# Side-chain replacements in a minibinder against a ribosome hibernation promoting factor

The starting design is a 63-residue minibinder that lays two helices against the ribosome hibernation promoting factor from Opitutaceae. Every structure here, and every gain, loss or lack of change, is a computational estimate rather than a measurement.

Target sequence: MTQSKNPTDPATKLIIRGVHVELTDALRQAVEHKAERLLRHNDYIVRIRIDLEVDKTKDINHKFIAKGHIEIGGPDLIASVSSEDCYKSIDLLVDKLDRLLERRHGLRKDKRNHPHATDLDTALPKT

Starting binder: SPRRRRRFLRLFYEFLREFYESLLLLLEDYLENGDDDDEQLFIDISYIFQTYFKKFLRAVAAQ

Co-folded model of the target and the binder:
């Protein structure tokens, strides 16, 4: 069956695969929802590939792996994360890819002043 | 063939450049947001290397 592709449709740019993971509709929708931010902020993205994996040989904190590969003008952006929960790994991966996209855009040295004390104080409990 | 050797070297330099640029972005992120453990960093480096090396091998094979 031949599919018609629309360049402006986010679903045509996002490819999701499961490796030893069942790709339920809920899991697919979660990835699509989170990845939408990346596509919305950067129309120049050609494709995003996200692989979701389970590695049962790892401890619980590394069991759920999310790998991302963004095709964009110039060198690709590639990252992975792991955690104890697949949805958490999706969130962490999207955050990491978003940071890499910002660095690729060549924002001047303003990024070095970006981490504010307020961000750190409000983001995580102190323990 | 000199043409084939020049093409191979160009593709290899492209692989090195792409890998280096992607690695620098990853390392800068790790240093600024370094909550990731060292094991995760090496996994990411390995993933980047494999991705670009595969791309290079496909380009060599397609000539």
């Amino acid at each position: 069956m031949t599919q018609s592709k629309n360049p402006t449709d986010p679903a045509t740019k996002l490819i999701i695969r499961g490796v030893h993971v069942e790709l339920t509709d809920a899991l697919r929708q979660a990835v699509e929802h989170k990845a939408e931010r990346l596509l919305r902020h950067n129309d120049y993205i050609v494709r995003i590939r996200i692989d979701l994996e389970v590695d049962k040989t790892k401890d619980i904190n590394h069991k759920f792996i999310a790998k991302g590969h963004i095709e964009i003008g110039g060198p690709d952006l590639i990252a992975s994360v792991s955690s104890e929960d697949c949805y958490k790994s999706i969130d962490l991966l999207v955050d990491k890819l978003d940071r890499l996209l910002e660095r690729r855009h060549g924002l001047r040295k303003d990024k070095r002043n970006h981490p504010h004390a307020t961000d750190l104080d409000t983001a995580l409990p102190k323990t | 063939s000199p043409r084939r050797r020049r093409r191979f070297l160009r593709l290899f330099y492209e692989f090195l450049r792409e890998f280096y640029e992607s690695l620098l972005l990853l390392l800068e992120d790790y240093l600024e947001n370094g909550d990731d453990d060292d094991e995760q960093l090496f996994i990411d480096i390995s993933y980047i290397f494999q991705t670009y090396f595969k791309k290079f091998l496909r380009a060599v094979a397609a000539q």

The binder's first helix and connecting loop face a basic target helix, pairing E28, D29, E32 and D36 with the patch formed by target K96, R99 and R103. Its second helix follows a target strand, where binder Q40 and D44 hydrogen-bond to S80, and binder Y47, I48, T51 and Y52 gather around I78. Each trial modifies the best design so far, the incumbent.

## Trial 1: E28S and I48R

E28S with I48R comes out behind in the prediction. In the incumbent, E28 forms a salt bridge with target R103 and I48 rests against target I78. The variant cannot be placed reliably, so the lost charge pair and an arginine beside a hydrophobic residue are only possible causes.

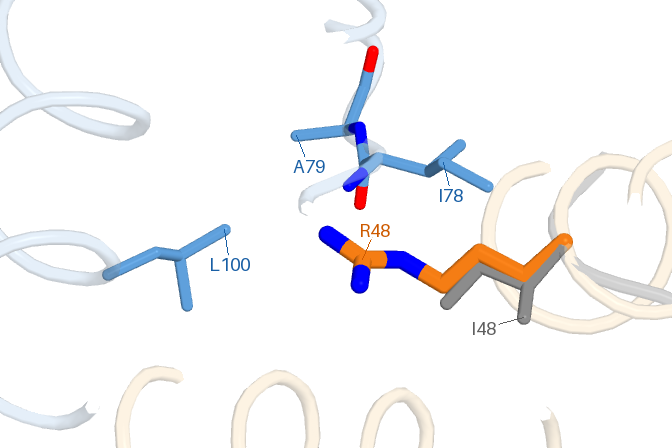
I48R overlaid on the earlier pose near target I78, A79 and L100, with the old side chain gray, the new one orange and target residues blue. Each close-up shows one of several predicted models, with close polar atoms joined by dashes; the text follows the consensus of the predictions, so the two can differ.

## Trial 2: D37G and Y52K

Computed binding goes down with D37G and Y52K. Loop residue D37 normally hydrogen-bonds to target H62, while Y52 covers target I78 and bonds to the backbone of D76. No dependable pose emerges, and losing either side chain could be responsible.

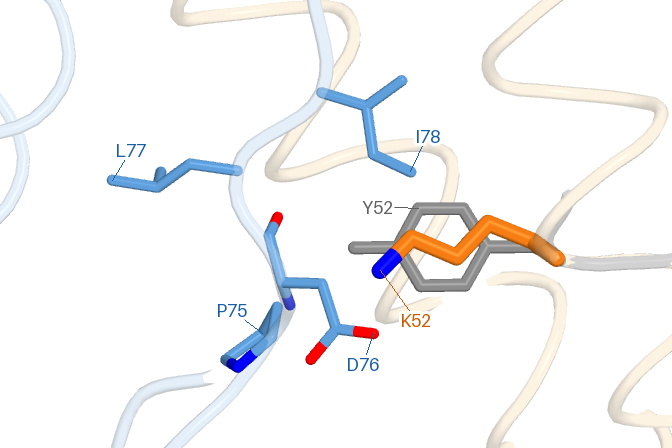
Y52K superimposed on the earlier pose, beside target P75, D76, L77 and I78.

## Trial 3: L25F and E28R

Together, L25F and E28R are expected to hurt. Both original residues lean on target R103, and L25 also reaches R104. The new arrangement is uncertain, but R28 may repel its former salt-bridge partner, and phenylalanine may crowd the site.

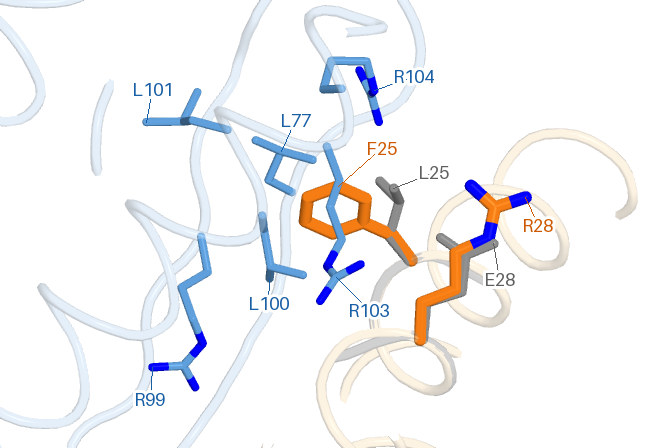
L25F and E28R overlaid on the earlier pose near target L100, R103 and R104.

## Trial 4: D29Y, E32L and Q40A

With D29Y, E32L and Q40A, the design is less likely to bind, by the model. The replacements remove two acids serving target R99 and R103, plus an amide that bonds to target S80 and S82. Without a trustworthy pose, their effects cannot be traced further.

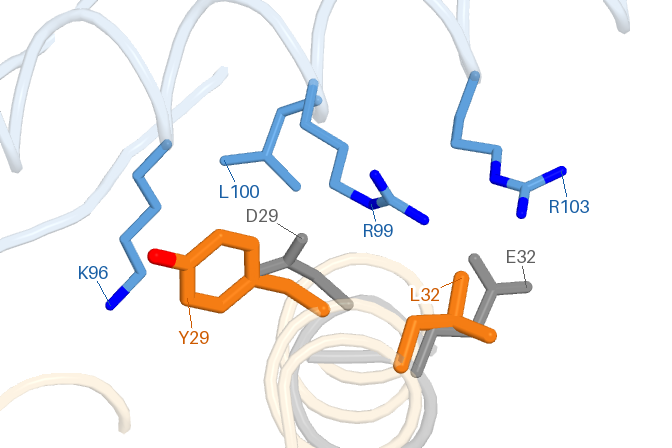
D29Y and E32L with target K96, R99, L100 and R103.

## Trial 5: L26W and Q40Y

Predicted affinity is lower for L26W with Q40Y. L26 only grazes target K96 and L100, whereas Q40 sits against the strand from S80 to S82. Either aromatic may be too bulky, though the model settles on no clear placement.

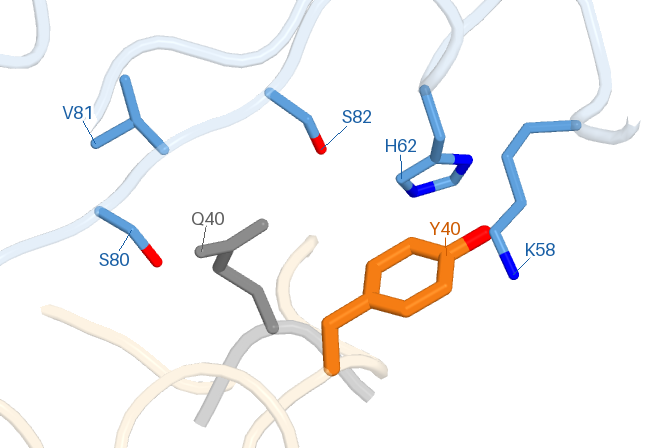
Q40Y among target K58, H62, S80, V81 and S82.

## Trial 6: T51K

T51K alone sends computed binding down. Threonine touches target I78, while the lysine variant has no reliable pose. A long, charged side chain probably suits this hydrophobic spot poorly.

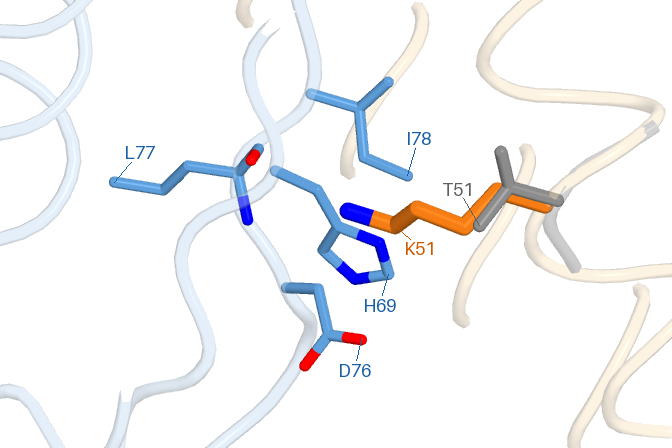
T51K laid over the earlier pose, near target H69, D76 and I78.

## Trial 7: E32A and E39Q

The pair E32A and E39Q comes out behind in the prediction, leaving the starting design as the incumbent. E32 pairs with target R103, while E39, on the second helix, just brushes target K58 and H62. Removing two negative charges plausibly weakens attraction to this basic surface, although the variant's placement is unresolved.

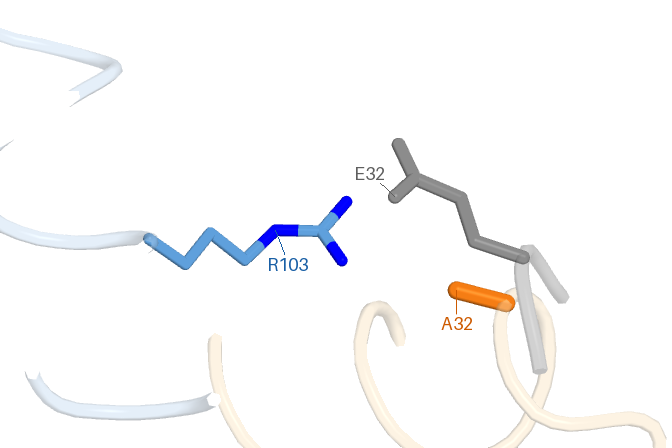
E32A beside target R103.

## Trial 8: D44S and T51V

Computed binding goes up with D44S and T51V, and both are kept. S44 retains the hydrogen bond to the backbone of target S80 but gives up aspartate's other contacts, including a salt bridge with K96. V51 meets target I78 as threonine does, with a methyl in place of the hydroxyl, which may suit that nonpolar neighbour better.

Elsewhere, binder D35 gains a salt bridge with target R99, and Q40 trades a bond to target S80 for one to the S82 backbone. Neither replacement can be credited alone.

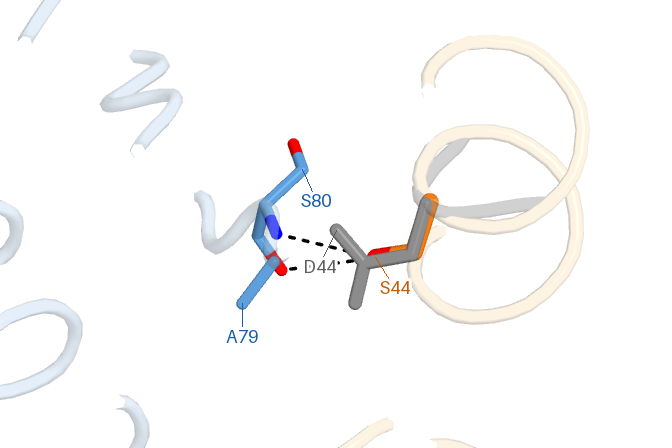
D44S near target A79 and S80, with the old binder laid onto the new pose.

## Trial 9: I43L

I43L is expected to help and joins the incumbent. Isoleucine at this second-helix position hardly reaches target K58 and S80. Leucine settles against target I65 and S80, and neighbouring binder S44 gains a backbone hydrogen bond to S80. The two side chains are the same size, so the benefit probably comes from shape: leucine branches farther from the backbone.

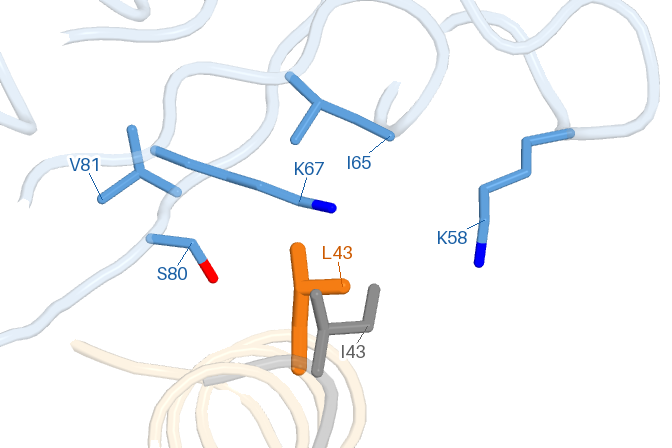
I43L surrounded by target K58, I65, S80 and V81.

## Trial 10: D29N and L43Y

Predicted affinity is much lower with D29N and L43Y. N29 touches target L100 but lacks aspartate's salt bridge to R99. Y43 lies against target K58 instead of I65 and S80, and the backbone bond just gained by binder S44 disappears. Both helices lose contacts, which may explain the size of the drop.

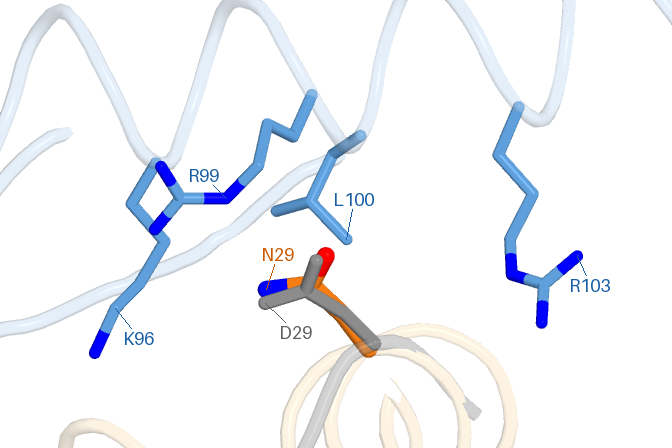
D29N facing target K96, R99, L100 and R103.

## Trial 11: E32K, E39N and L43F

E32K, E39N and L43F come out far behind in the prediction. K32 puts a positive charge beside target R103 in place of a salt bridge. N39 loses the incumbent's pairing with target K58 and most of its contact with H62. Like tyrosine, F43 shifts to target K58 while binder S44 loses a backbone bond, suggesting that rings fit the leucine site poorly.

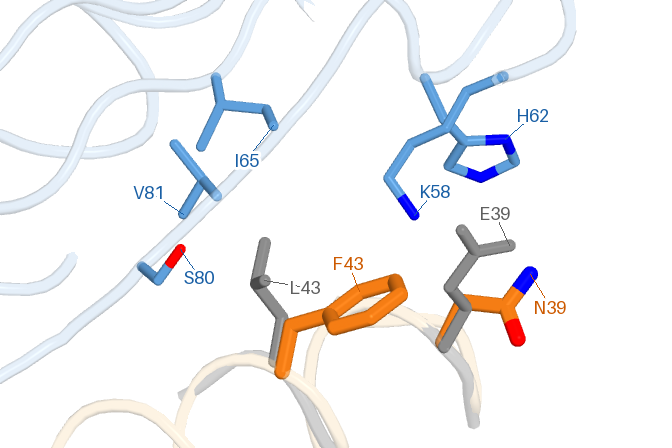
L43F and E39N near target K58, H62, I65 and S80.

## Trial 12: D37Y

D37Y makes the design less likely to bind, by the model. The loop's hydrogen bond to target H62 goes, and tyrosine finds no lasting partner. Other contacts shift too, including loss of the salt bridge from binder E39 to target K58, so aspartate may help position this end of the binder.

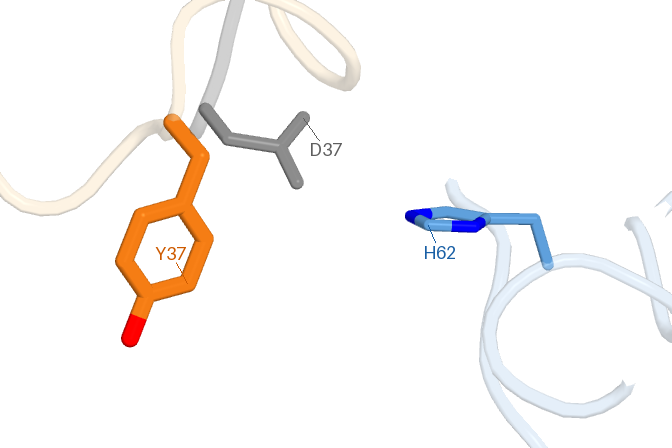
D37Y next to target H62.

## Trial 13: L23A, D36E and Q40N

Predicted affinity is higher with L23A, D36E and Q40N, and all three carry forward. Position 23 makes no consistent target contact before or after, and E36 preserves the salt bridge with target K96. N40 keeps glutamine's contacts with target V81 and the S82 backbone while adding another hydrogen bond to S82.

Binder L25 and L43 also pick up target L100 and V81 respectively, though binder D35 loses its salt bridge. The shorter amide may fit the strand better, but it is not tested alone.

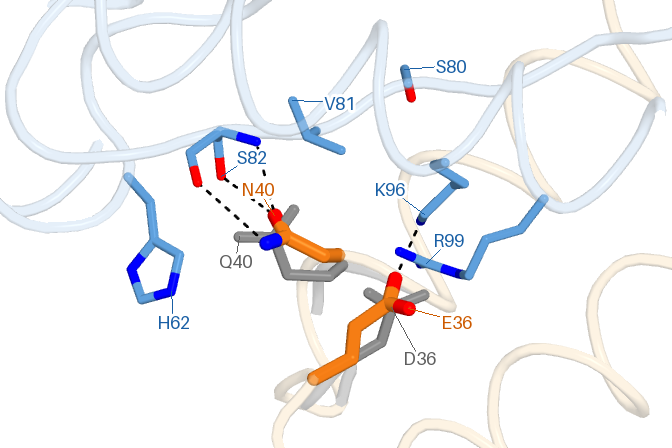
Q40N and D36E with target V81, S82, K96 and R99.

## Trial 14: N33D and Y52F

Combining N33D with Y52F is expected to hurt. Loop residue N33 rests on target R99, whereas aspartate only skims it despite the complementary charge. F52 keeps tyrosine's contact with target I78. These modest changes do not clearly explain the result.

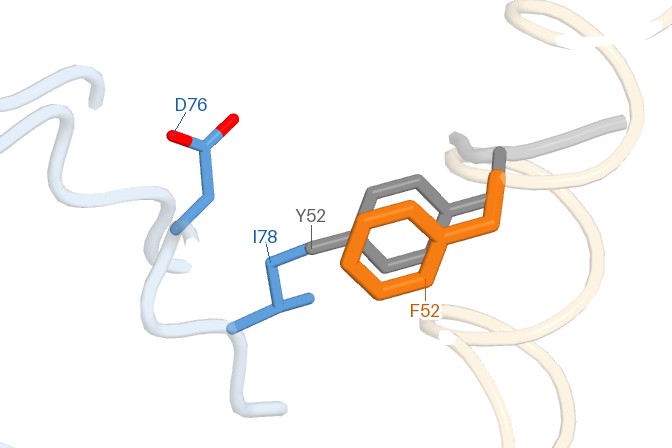
Y52F beside target D76 and I78.

## Trial 15: D29V

With D29V, computed binding goes down. Valine still touches target R99 and L100 but cannot form aspartate's salt bridges with R99 and R103. Binder E28 picks up a bridge to R103, apparently without making up the difference. Charge seems to matter here beyond simply filling the space.

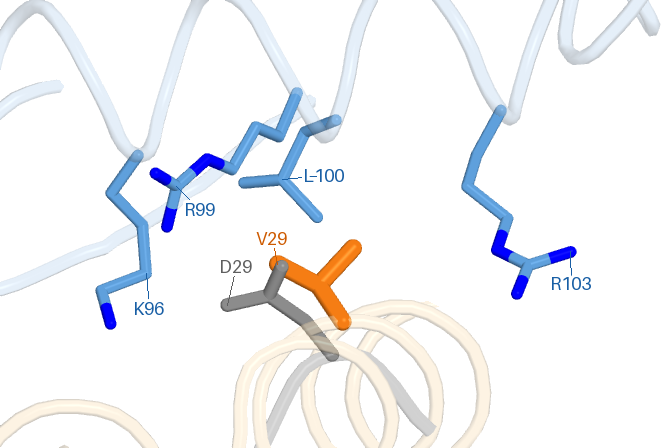
D29V opposite target R99, L100 and R103.

## Trial 16: D29E, N40R and I48V

The variant with D29E, N40R and I48V comes out behind in the prediction. E29 keeps the salt bridge to target R99 but not to R103. R40 holds the backbone of target S82 while losing the other S82 bond and the V81 contact, and V48 still meets target I78. Binder D37 and E39 also lose polar contacts, perhaps disturbed by the nearby arginine.

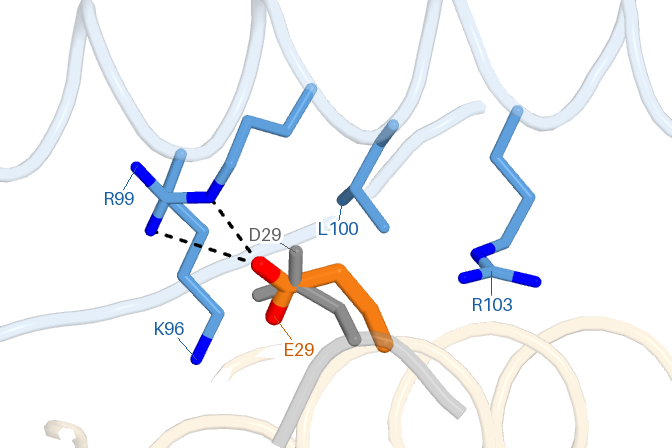
D29E alongside target K96, R99, L100 and R103.

## Trial 17: I48V and Y52L

I48V with Y52L comes out ahead in the prediction, and both are kept. The smaller side chains each remain against target I78. Binder E18 now reaches target P75 and the D76 backbone, at the price of approaching a like charge, while L43 loses touch with target I65. The helices may seat differently around I78, but the contacts give no clear cause.

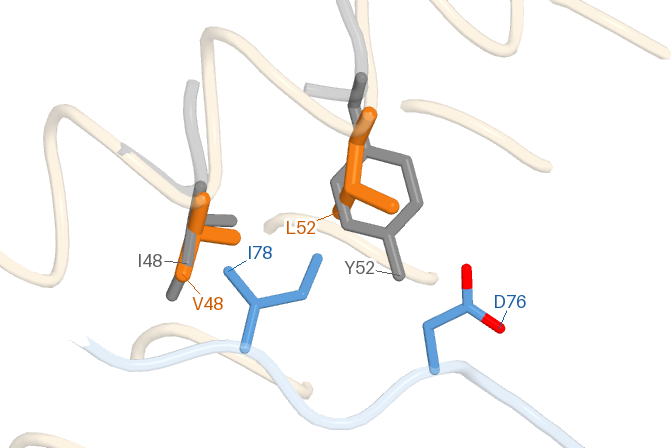
Y52L and I48V near target D76 and I78.

## The resulting design

The best design overall carries L23A, D36E, Q40N, I43L, D44S, I48V, T51V and Y52L. It comes out far ahead of the start in the prediction, with a confidently modelled interface.

Final binder: SPRRRRRFLRLFYEFLREFYESALLLLEDYLENGDEDDENLFLSISYVFQVLFKKFLRAVAAQ

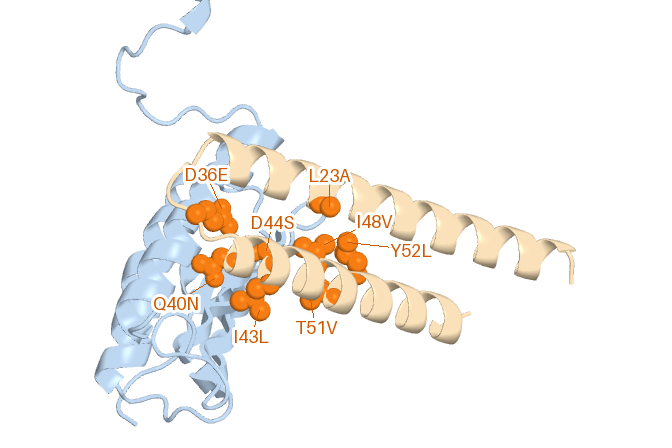
The final complex, with the target pale blue, the binder pale orange and side chains that differ from the start as orange spheres.

## What this target wants from a binder

The predictions favor acidic residues opposite the target's basic ones: binder E28 and E32 for R103, D29 for R99, E36 for K96 and E39 for K58. Single replacements support aspartate at 29 and at 37, where it bonds to target H62. The evidence for the other acids comes from contacts and combined replacements.

Along the target strand, the model prefers short polar side chains, with binder N40 bonding to S82 and S44 to S80, and a leucine at 43 between them. Around target I78 it favors a hydrophobic cluster of binder Y47, V48, V51 and L52.

The changes to avoid, by these predictions, are neutralizing or reversing the interface acids, putting lysine or arginine into the cluster around target I78, and placing bulky side chains at binder position 40 or aromatic rings at 43.